An antibody Fv against a PEP-utilizing enzyme from Proteus

The surface this antibody covers is largely helical, with nonpolar and aromatic side chains lying beside an arginine and a polar loop. It belongs to a PEP-utilizing enzyme from Proteus, and the sequence here may be just one domain of that protein.

Target sequence: MPNSINTNEHQLKGLAGSAGIIEGEVYLVHGPENFAEFPQNAILVARTTNPAWTALFYRASGIITESGGPLSHGAVTARELGLPAIMGVRNVLNILKNGQRVKVDGQKGVIEILS

Starting Fv: VH: EVQLVQSGAEVKKPGASVKVSCKASGYDIADSGTYWVRQAPGQGLEWIGEILRVLGYINFNEKFKSRATLTVDTSTSTAYLELSSLRSEDTAVYYCARAFPEQYWGQGTLVTVSS VL: DIQMTQSPSSLSASVGDRVTITCKASQNIRRKLAWFQQKPGKAPKGLIYSATRLQSGVPSRFSGSGSGTDFTLTISSLQPEDFATYYCQQSFSEVWTFGQGTKVEIK

Predicted structure:
């Protein structure tokens, strides 16, 4: 069945990574050059994550990735920390902008763009 | 297997500095935050600050910001707290701790400041 | 700074009792709360992280609940080794703060 929610201009859809609902401001992390400026409790948005990025999960309030699924490092780590997370959101780094407010529903795999 | 071992007790005069070490084993000290807490005799816990080496992030309780220095030496797996301009009210047990995900604490270092 | 207020400040209890300690945050801290145990002359020992996650090696009689501003540590059946002071701590803000502690004493 086609997923019509994936085409909504104010909603993005991915794979459930870690349950929970959080609202927060997006901060895009393309690589280590963005680490020092990552704001406390921002929504971490990245292509993928790996163990070296664990410190960012510590500061984040929610996680969104372009790749990976429920068994990815990002999803597993987010569940251990109780952080809402959505994985596999195609092209999310080009759709979301720093400072945007979003609502992340990690159980439903839905991102609502609030501003 | 995670262990934090601190340097021994120190006796200092007012106006001196103290440098407490905290050697970590069982994890990569660069990948987790190290934070410092003190406890004056018969008192509760007081947070001094945190260093997250991989993020280049150091944050302090404002009370200590002008007198405290936090560093990490990854080659020796050791975190350091240096506190300058000591006063008698700085007499306390100083603890280091790993912040994430599970918290492990060093054994404590008694610093006594007396004339 | 985010203030953390524990209740009660102290309590007396018997072995086998169910003990409940609360921690209230002055603002929403999500689930960025930890619980520690400290015995006199000893370093603190972590019990609960991320509000509800039991740390490895901690007995299952300890549990944490809550999110947002209201948090609870529960000891389901108090044991002799559980007489200690318990602290909550938030790590939500850039300045971390502790509750004032709850001393659990033998009745």
């Amino acid at each position: 069945m086609p997923n019509s929610i994936n085409t909504n201009e104010h909603q993005l859809k991915g794979l459930a990574g870690s349950a929970g609902i959080i609202e927060g401001e997006v901060y895009l992390v393309h690589g280590p050059e963005n680490f020092a400026e990552f704001p406390q409790n921002a929504i971490l948005v990245a292509r993928t994550t790996n163990p070296a990025w664990t410190a960012l999960f510590y500061r984040a309030s929610g996680i969104i990735t372009e790749s990976g699924g429920p068994l990815s490092h990002g999803a597993v780590t987010a569940r251990e920390l109780g952080l809402p997370a959505i994985m596999g959101v195609r092209n999310v780094l080009n759709i979301l902008k720093n400072g945007q407010r979003v609502k992340v529903d990690g159980q439903k795999g839905v991102i609502e763009i609030l501003s | 297997e995670v262990q934090l071992v601190q340097s021994g007790a120190e006796v200092k005069k007012p106006g001196a500095s103290v440098k407490v070490s905290c050697k970590a084993s069982g994890y990569d000290i660069a990948d987790s935050g190290t934070y410092w807490v003190r406890q004056a005799p018969g008192q509760g816990l007081e947070w001094i600050g945190e260093i997250l080496r991989v993020l280049g992030y150091i944050n302090f309780n404002e009370k200590f910001k002008s007198r405290a220095t936090l560093t990490v030496d990854t080659s020796t797996s050791t975190a350091y707290l240096e506190l300058s301009s000591l006063r008698s009210e700085d007499t306390a047990v100083y603890y280091c701790a790993r912040a994430f995900p599970e918290q492990y604490w060093g054994q404590g270092t008694l610093v006594t400041v007396s004339s | 700074d985010i203030q953390m207020t524990q209740s009660p400040s102290s309590l007396s209890a018997s072995v086998g009792d169910r003990v409940t300690i609360t921690c209230k945050a002055s603002q929403n801290i999500r689930r960025k709360l930890a619980w520690f145990q400290q015995k006199p002359g000893k370093a603190p020992k972590g019990l609960i992280y991320s509000a509800t996650r039991l740390q490895s090696g901690v007995p299952s009689r300890f549990s944490g609940s809550g999110s947002g501003t209201d948090f609870t540590l529960t000891i389901s059946s108090l044991q002799p080794e559980d007489f200690a002071t318990y602290y909550c701590q938030q790590s939500f803000s850039e300045v971390w703060t502790f509750g004032q502690g709850t001393k659990v004493e033998i009745k």

All structures and binding changes here come from computation, and none is measured in the lab. The prefixes H: and L: mark the binder's heavy and light chains, each numbered sequentially, and residues without a prefix are the target's. Each variant is made from, and compared with, the baseline: the best design so far.

In the starting model, H:L55 rests against F35, A55, L56 and R59, and H:F100 lies against T54 and Y58. H:Y57 and L:E94 both engage R59, while the backbone of CDR-L3 hydrogen-bonds to Q40 and N41.

Problem. Tell me whether H:L52R+L:S91T affects how the binder is predicted to bind.

Solution. It seems to: predicted binding weakens. In the baseline, H:L52 in CDR-H2 grazes A55 and R59, and L:S91 in CDR-L3 bonds to Q40 through its backbone. The variant cannot be placed reliably on the target. A new arginine near R59 could be repelled, but the threonine may also be responsible.

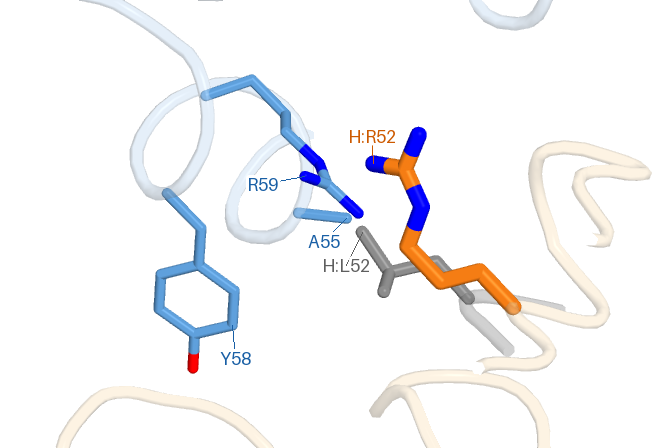
H:L52R near A55, Y58 and R59, with the old side chain gray, the new one orange and the target's residues blue. The close-ups each come from a single predicted structure, whose polar contacts are dashed; some don't hold up in repeat predictions, and the text doesn't count them.

Problem. Is the binder improved by H:G56E?

Solution. It appears not; modelled binding worsens. This CDR-H2 glycine makes no lasting contact with the target, and the variant's placement is uncertain, so contacts offer no explanation. Glycine allows backbone angles that other residues resist, which this loop may need.

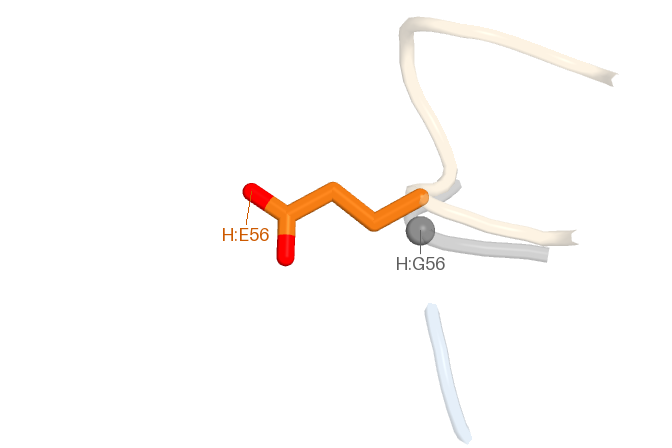
H:G56E, with no target residue close enough to be drawn.

Problem. Does L:S50I leave predicted binding intact?

Solution. Yes, essentially untouched. The CDR-L2 serine hydrogen-bonds to the backbone of L81, whereas isoleucine leans against that residue. One modest contact seems to replace another, and the baseline stays.

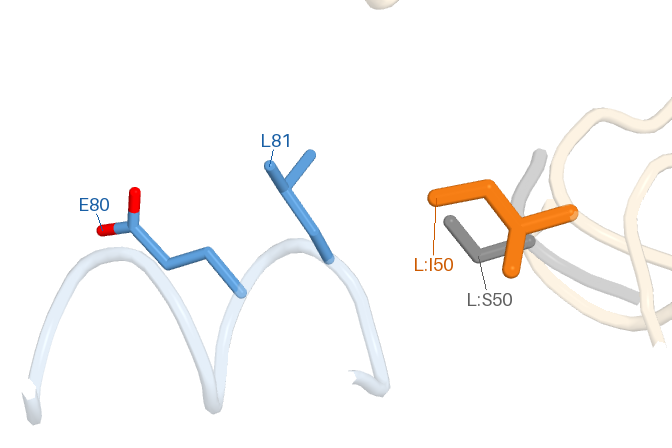
L:S50I beside E80 and L81.

Problem. Is H:E50L+L:S93L expected to increase affinity for the target?

Solution. No; a large decrease is expected. H:E50 in CDR-H2 has no stable target contact, and L:S93 in CDR-L3 only brushes Q40. The model finds no convincing arrangement for the variant. Either leucine might disturb the shape of its loop, but we cannot tell which matters.

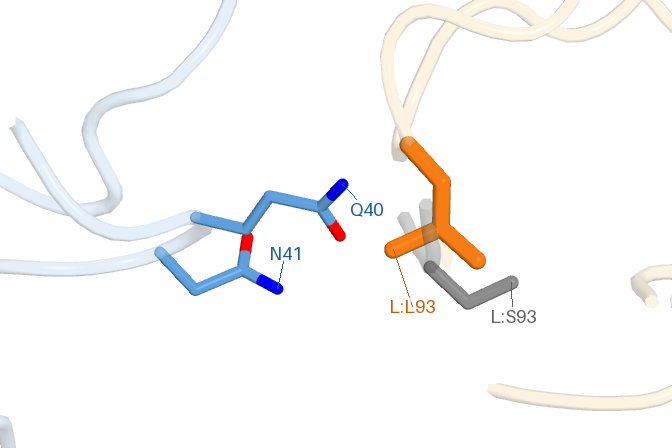
L:S93L near Q40 and N41.

Problem. Tell me whether H:L55R changes the predicted binding.

Solution. It seems to: binding weakens sharply in the prediction. This CDR-H2 leucine nestles among F35, A55, L56 and R59, and with arginine the complex is no longer dependably modelled. A long, positive side chain probably suits neither the nonpolar patch nor the neighboring R59.

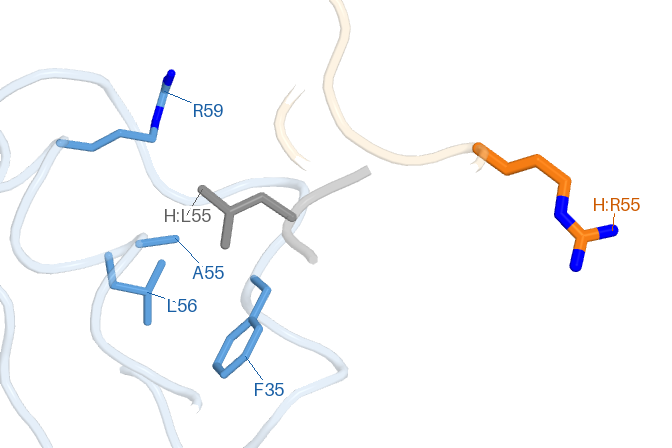
H:L55R laid onto the earlier design's pose, among F35, A55, L56 and R59.

Problem. Is the binder improved by H:L55Y?

Solution. It appears not; predicted binding worsens. Again no trustworthy pose emerges to compare with leucine's. Tyrosine is uncharged, so charge cannot be the whole story here. Its rigid ring and polar hydroxyl may fit poorly where a compact aliphatic side chain sits.

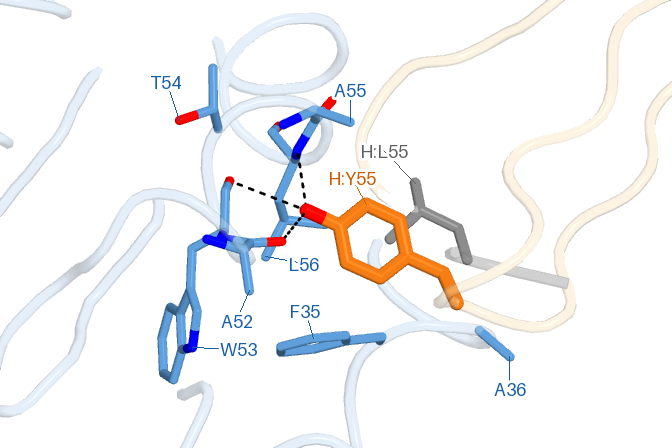
H:L55Y with the surrounding F35, A36, A52, A55 and L56.

Problem. Does H:L52I leave predicted binding intact?

Solution. Yes, and it improves it greatly. Isoleucine grazes A55 and R59 just as leucine does, so look elsewhere. H:L55 gains a backbone-to-backbone hydrogen bond with A36, H:P101 settles against Y58, and L:E94 bonds to the backbone of Q40, while L:K32 loses its bond to the backbone of A60. Isoleucine branches closer to the main chain and may steady CDR-H2 in a better position. This variant becomes the baseline.

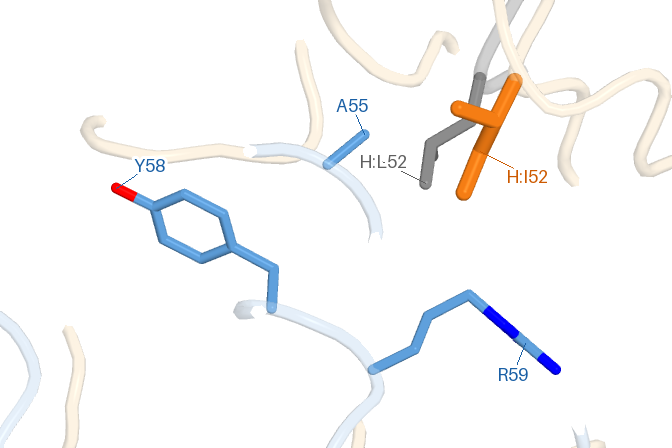
H:L52I near A55, Y58 and R59.

Problem. Is H:Y57L expected to increase affinity?

Solution. No; a decrease is expected. The CDR-H2 tyrosine both lies against R59 and hydrogen-bonds to it, and leucine keeps only the packing. L:E94 also loses its contacts with Q40. H:L55 now touches R59, and L:K32 bonds to the backbones of R59 and A60, but these gains apparently fail to compensate.

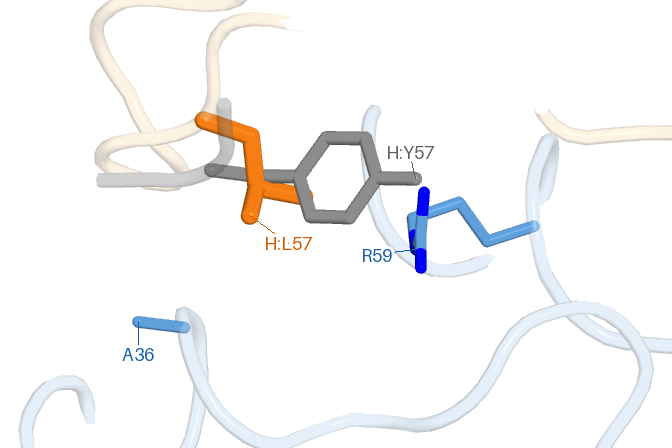
H:Y57L with A36 and R59.

Problem. Tell me whether H:V54F affects the modelled binding.

Solution. It seems to: modelled binding weakens. This CDR-H2 valine skims F35, A52 and A55, while phenylalanine presses on F35 and A52. More contact need not help, and the contacts alone do not explain this loss. Perhaps the ring strains the seating of the loop.

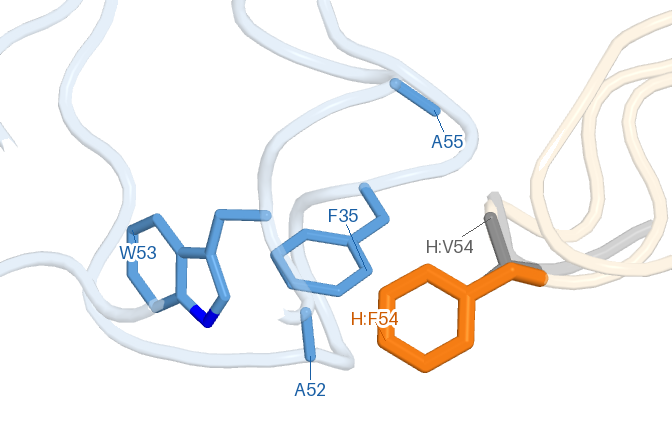
H:V54F beside F35, A52, W53 and A55.

Problem. Is the binder improved by L:E94D+L:W96P?

Solution. It appears so; predicted binding strengthens. In CDR-L3, aspartate keeps the salt bridge to R59 and the packing on Q40, but gives up glutamate's bond to the Q40 backbone. Position L:96 has no steady target contact in either this variant or the baseline. A shorter acid or a loop stiffened by proline could help, though the contacts show no gain and neither substitution is tested alone. Both join H:L52I in the baseline.

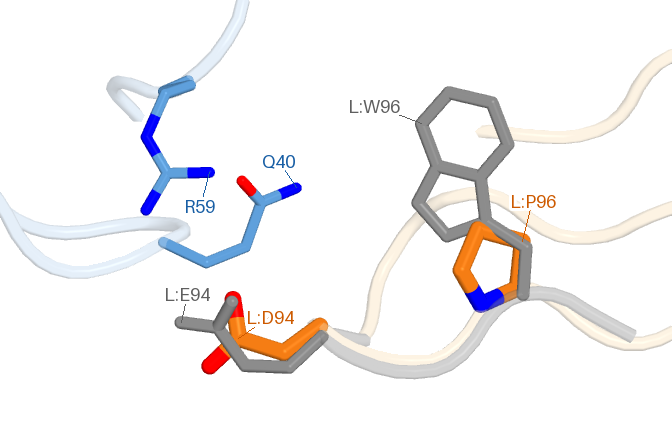
L:E94D+L:W96P with Q40 and R59.

Problem. Does H:Y57D+L:R30W leave predicted binding intact?

Solution. No, it impairs it severely. The baseline has H:Y57 on R59 and L:R30, in CDR-L1, against I22 and S61, but the variant has no well-defined position. Aspartate might attract R59 yet lacks tyrosine's broad packing surface, and tryptophan may be too bulky. We cannot divide the blame.

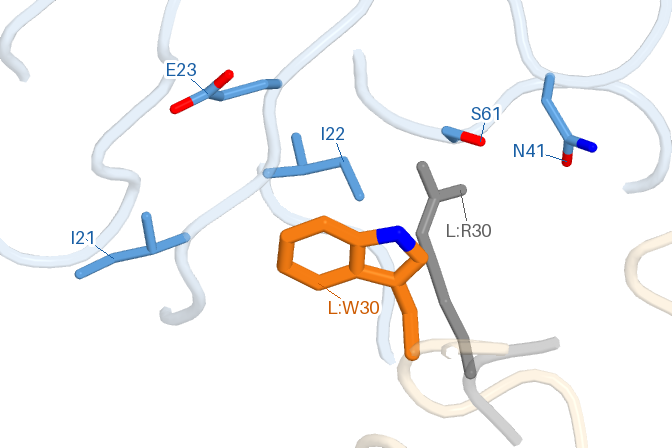
L:R30W near I22, E23, N41 and S61.

Problem. Is H:L55Y+L:F92I expected to increase affinity?

Solution. No; a steep decrease is expected, and the variant's pose is unresolved. Besides replacing the leucine on the nonpolar patch, it alters L:F92, which packs against N41 and bonds through its backbone to Q40 and N41. H:L55Y is already unfavorable alone on the starting design, so it probably contributes. The share of L:F92I is unknown.

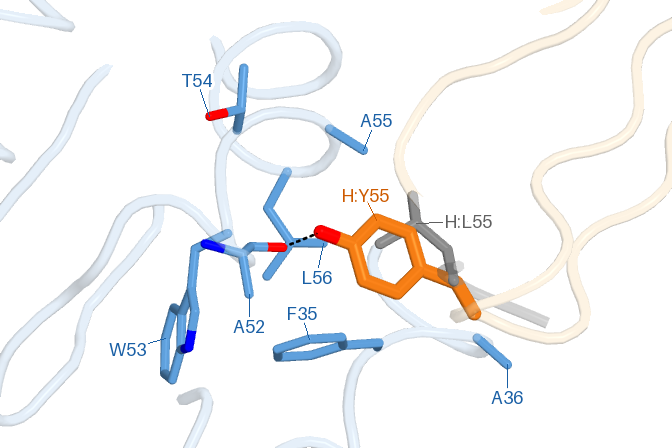
H:L55Y among F35, A36, A52, A55 and L56.

Problem. Tell me whether L:F92Y+L:D94Y alters the predicted binding.

Solution. It seems to: predicted binding weakens. L:Y92 keeps all of phenylalanine's contacts. L:Y94 still touches Q40 and adds a bond to its backbone, and L:K32 gains one to N41, but the salt bridge to R59 is gone. That missing charge pair is the likeliest cause, although the substitutions are not separated.

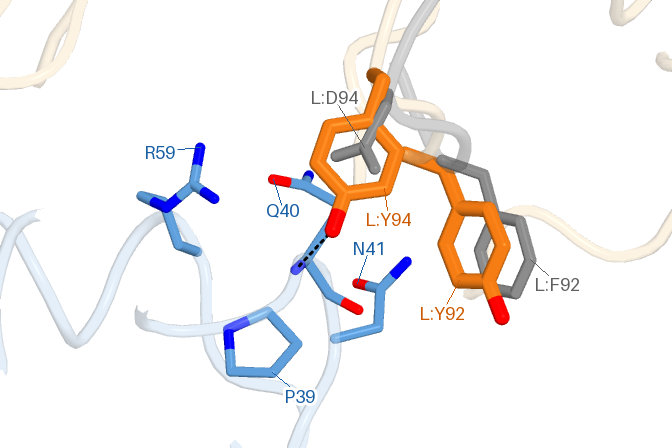
L:F92Y+L:D94Y with P39, Q40, N41 and R59.

Problem. Is the binder improved by H:F100W+L:S91L?

Solution. It appears not; computed binding worsens. In CDR-H3, tryptophan lies on A55 and Y58 as phenylalanine does, and L:L91 keeps the backbone bond to Q40. Unchanged contacts leave the loss unexplained, though both side chains grow and either could cause crowding.

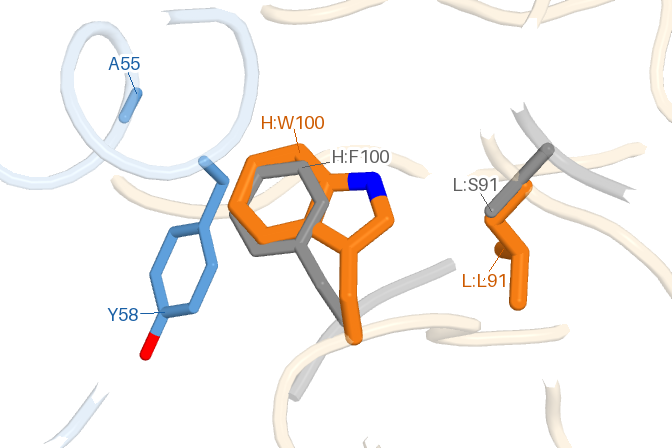
H:F100W+L:S91L with A55 and Y58.

Problem. Does H:A99S leave predicted binding intact?

Solution. Yes, essentially unchanged. Neither alanine nor serine at this CDR-H3 position holds a contact with the target, so the added hydroxyl seems to matter little. L:K32 gains a hydrogen bond to N41 without evident benefit, and we keep the baseline.

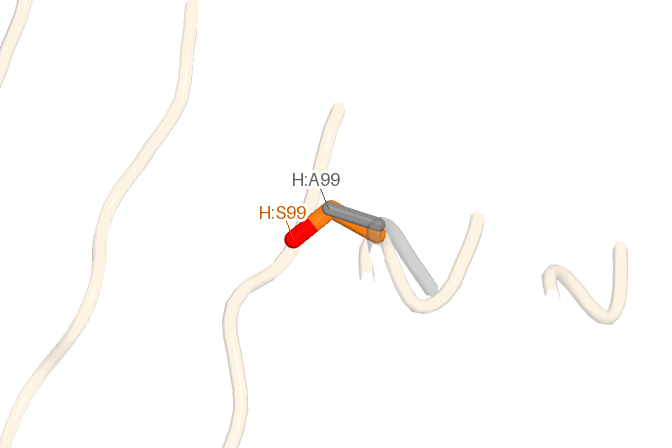
H:A99S, with no target residue near enough to show.

Problem. Is L:R30N expected to increase affinity?

Solution. No; a decrease is expected. Arginine lies along I22 and S61, which the shorter asparagine scarcely reaches, and a new bond from L:K32 to N41 does not make up for it. Arginine's long carbon chain probably serves as a packing surface here.

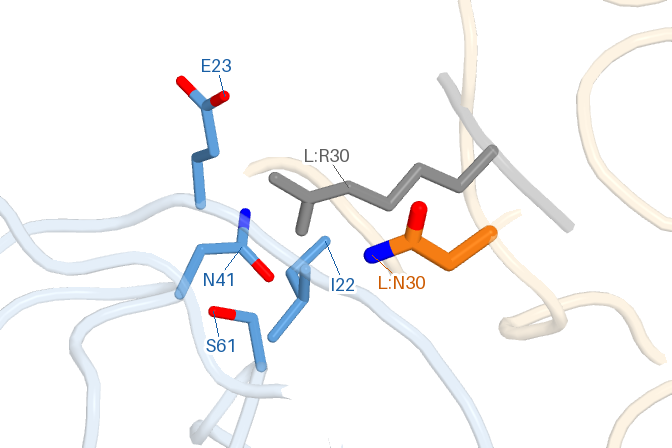
L:R30N near I22, E23, N41 and S61.

Problem. Tell me whether H:V54D+H:F100H affects the modelled binding.

Solution. It seems to: modelled binding weakens greatly. Of valine's light contacts with F35, A52 and A55, aspartate retains only F35. Histidine stays on Y58 but loses phenylalanine's contact with A55. Both substitutions bring polar groups to a largely nonpolar surface, so either or both could be costly.

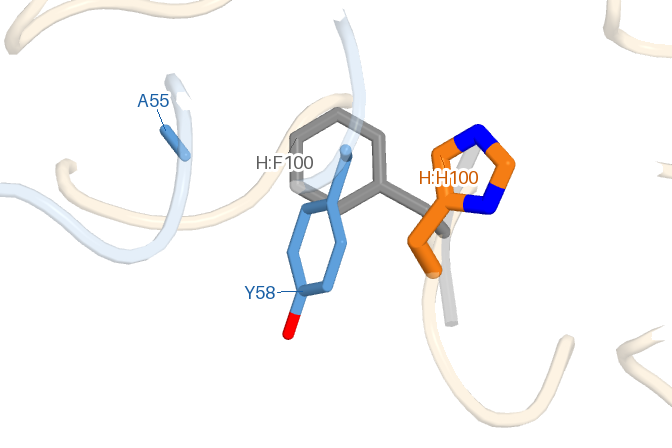
H:F100H beside A55 and Y58.

Problem. Is the binder improved by H:L55Q?

Solution. It appears not; predicted binding is much worse. Glutamine keeps leucine's contacts with F35, A55 and L56 and the backbone bond to A36, and even adds a bond to the backbone of A55. Meanwhile H:Y57 loses its hydrogen bond to R59. Shielding a polar amide from water probably costs more than one new bond repays. Together with arginine and tyrosine, this suggests the site prefers a compact, wholly nonpolar side chain.

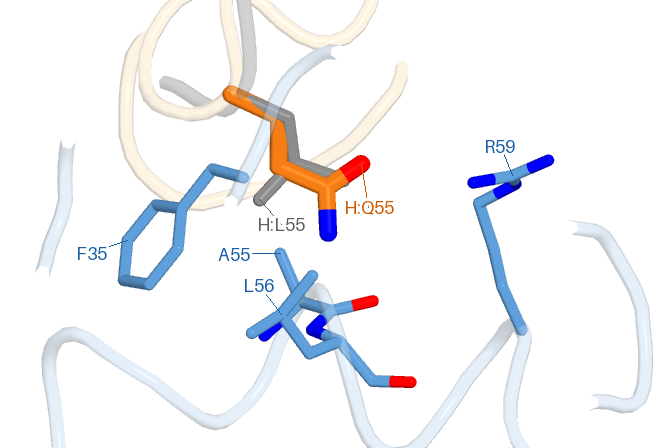
H:L55Q among F35, A55, L56 and R59.

The best design overall carries H:L52I+L:E94D+L:W96P. It is predicted to bind far better than the start, and its interface is modelled with confidence.

Final Fv: VH: EVQLVQSGAEVKKPGASVKVSCKASGYDIADSGTYWVRQAPGQGLEWIGEIIRVLGYINFNEKFKSRATLTVDTSTSTAYLELSSLRSEDTAVYYCARAFPEQYWGQGTLVTVSS VL: DIQMTQSPSSLSASVGDRVTITCKASQNIRRKLAWFQQKPGKAPKGLIYSATRLQSGVPSRFSGSGSGTDFTLTISSLQPEDFATYYCQQSFSDVPTFGQGTKVEIK

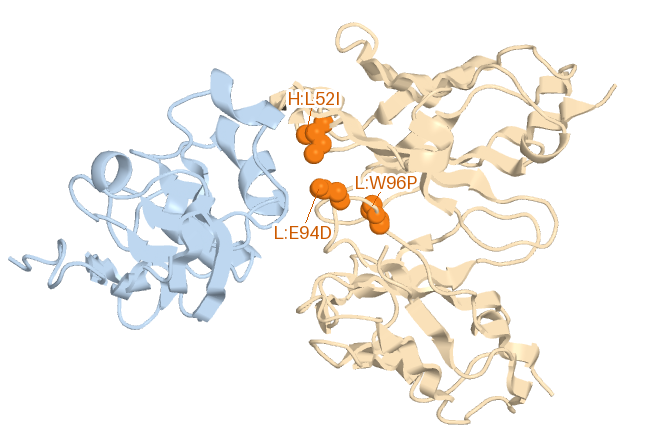
The whole final complex, with the target pale blue, the binder pale orange and the side chains that differ from the start as orange spheres.

So what does this target want? On its helical patch, the predictions favor leucine at H:55 against F35, A55 and L56, with isoleucine at H:52, valine at H:54 and glycine at H:56 in the same loop. A55 and Y58 are covered by phenylalanine at H:100, with H:P101 also on Y58.

At R59, they favor a tyrosine at H:57 that both packs and hydrogen-bonds, and an acid at L:94, best as aspartate paired with proline at L:96. Around the edges, the backbone of L:S91 and L:F92 holds the Q40 and N41 loop, the long L:R30 reaches I22 and S61, and L:R53 bonds to the backbone of E80.

The predictions argue against polar or bulky replacements on the nonpolar patch, against shortening L:R30, and against giving up the hydrogen bond or salt bridge to R59. Extra contacts alone do not earn a better prediction, while the largest predicted gain comes from a subtle change of shape in a residue that hardly meets the target.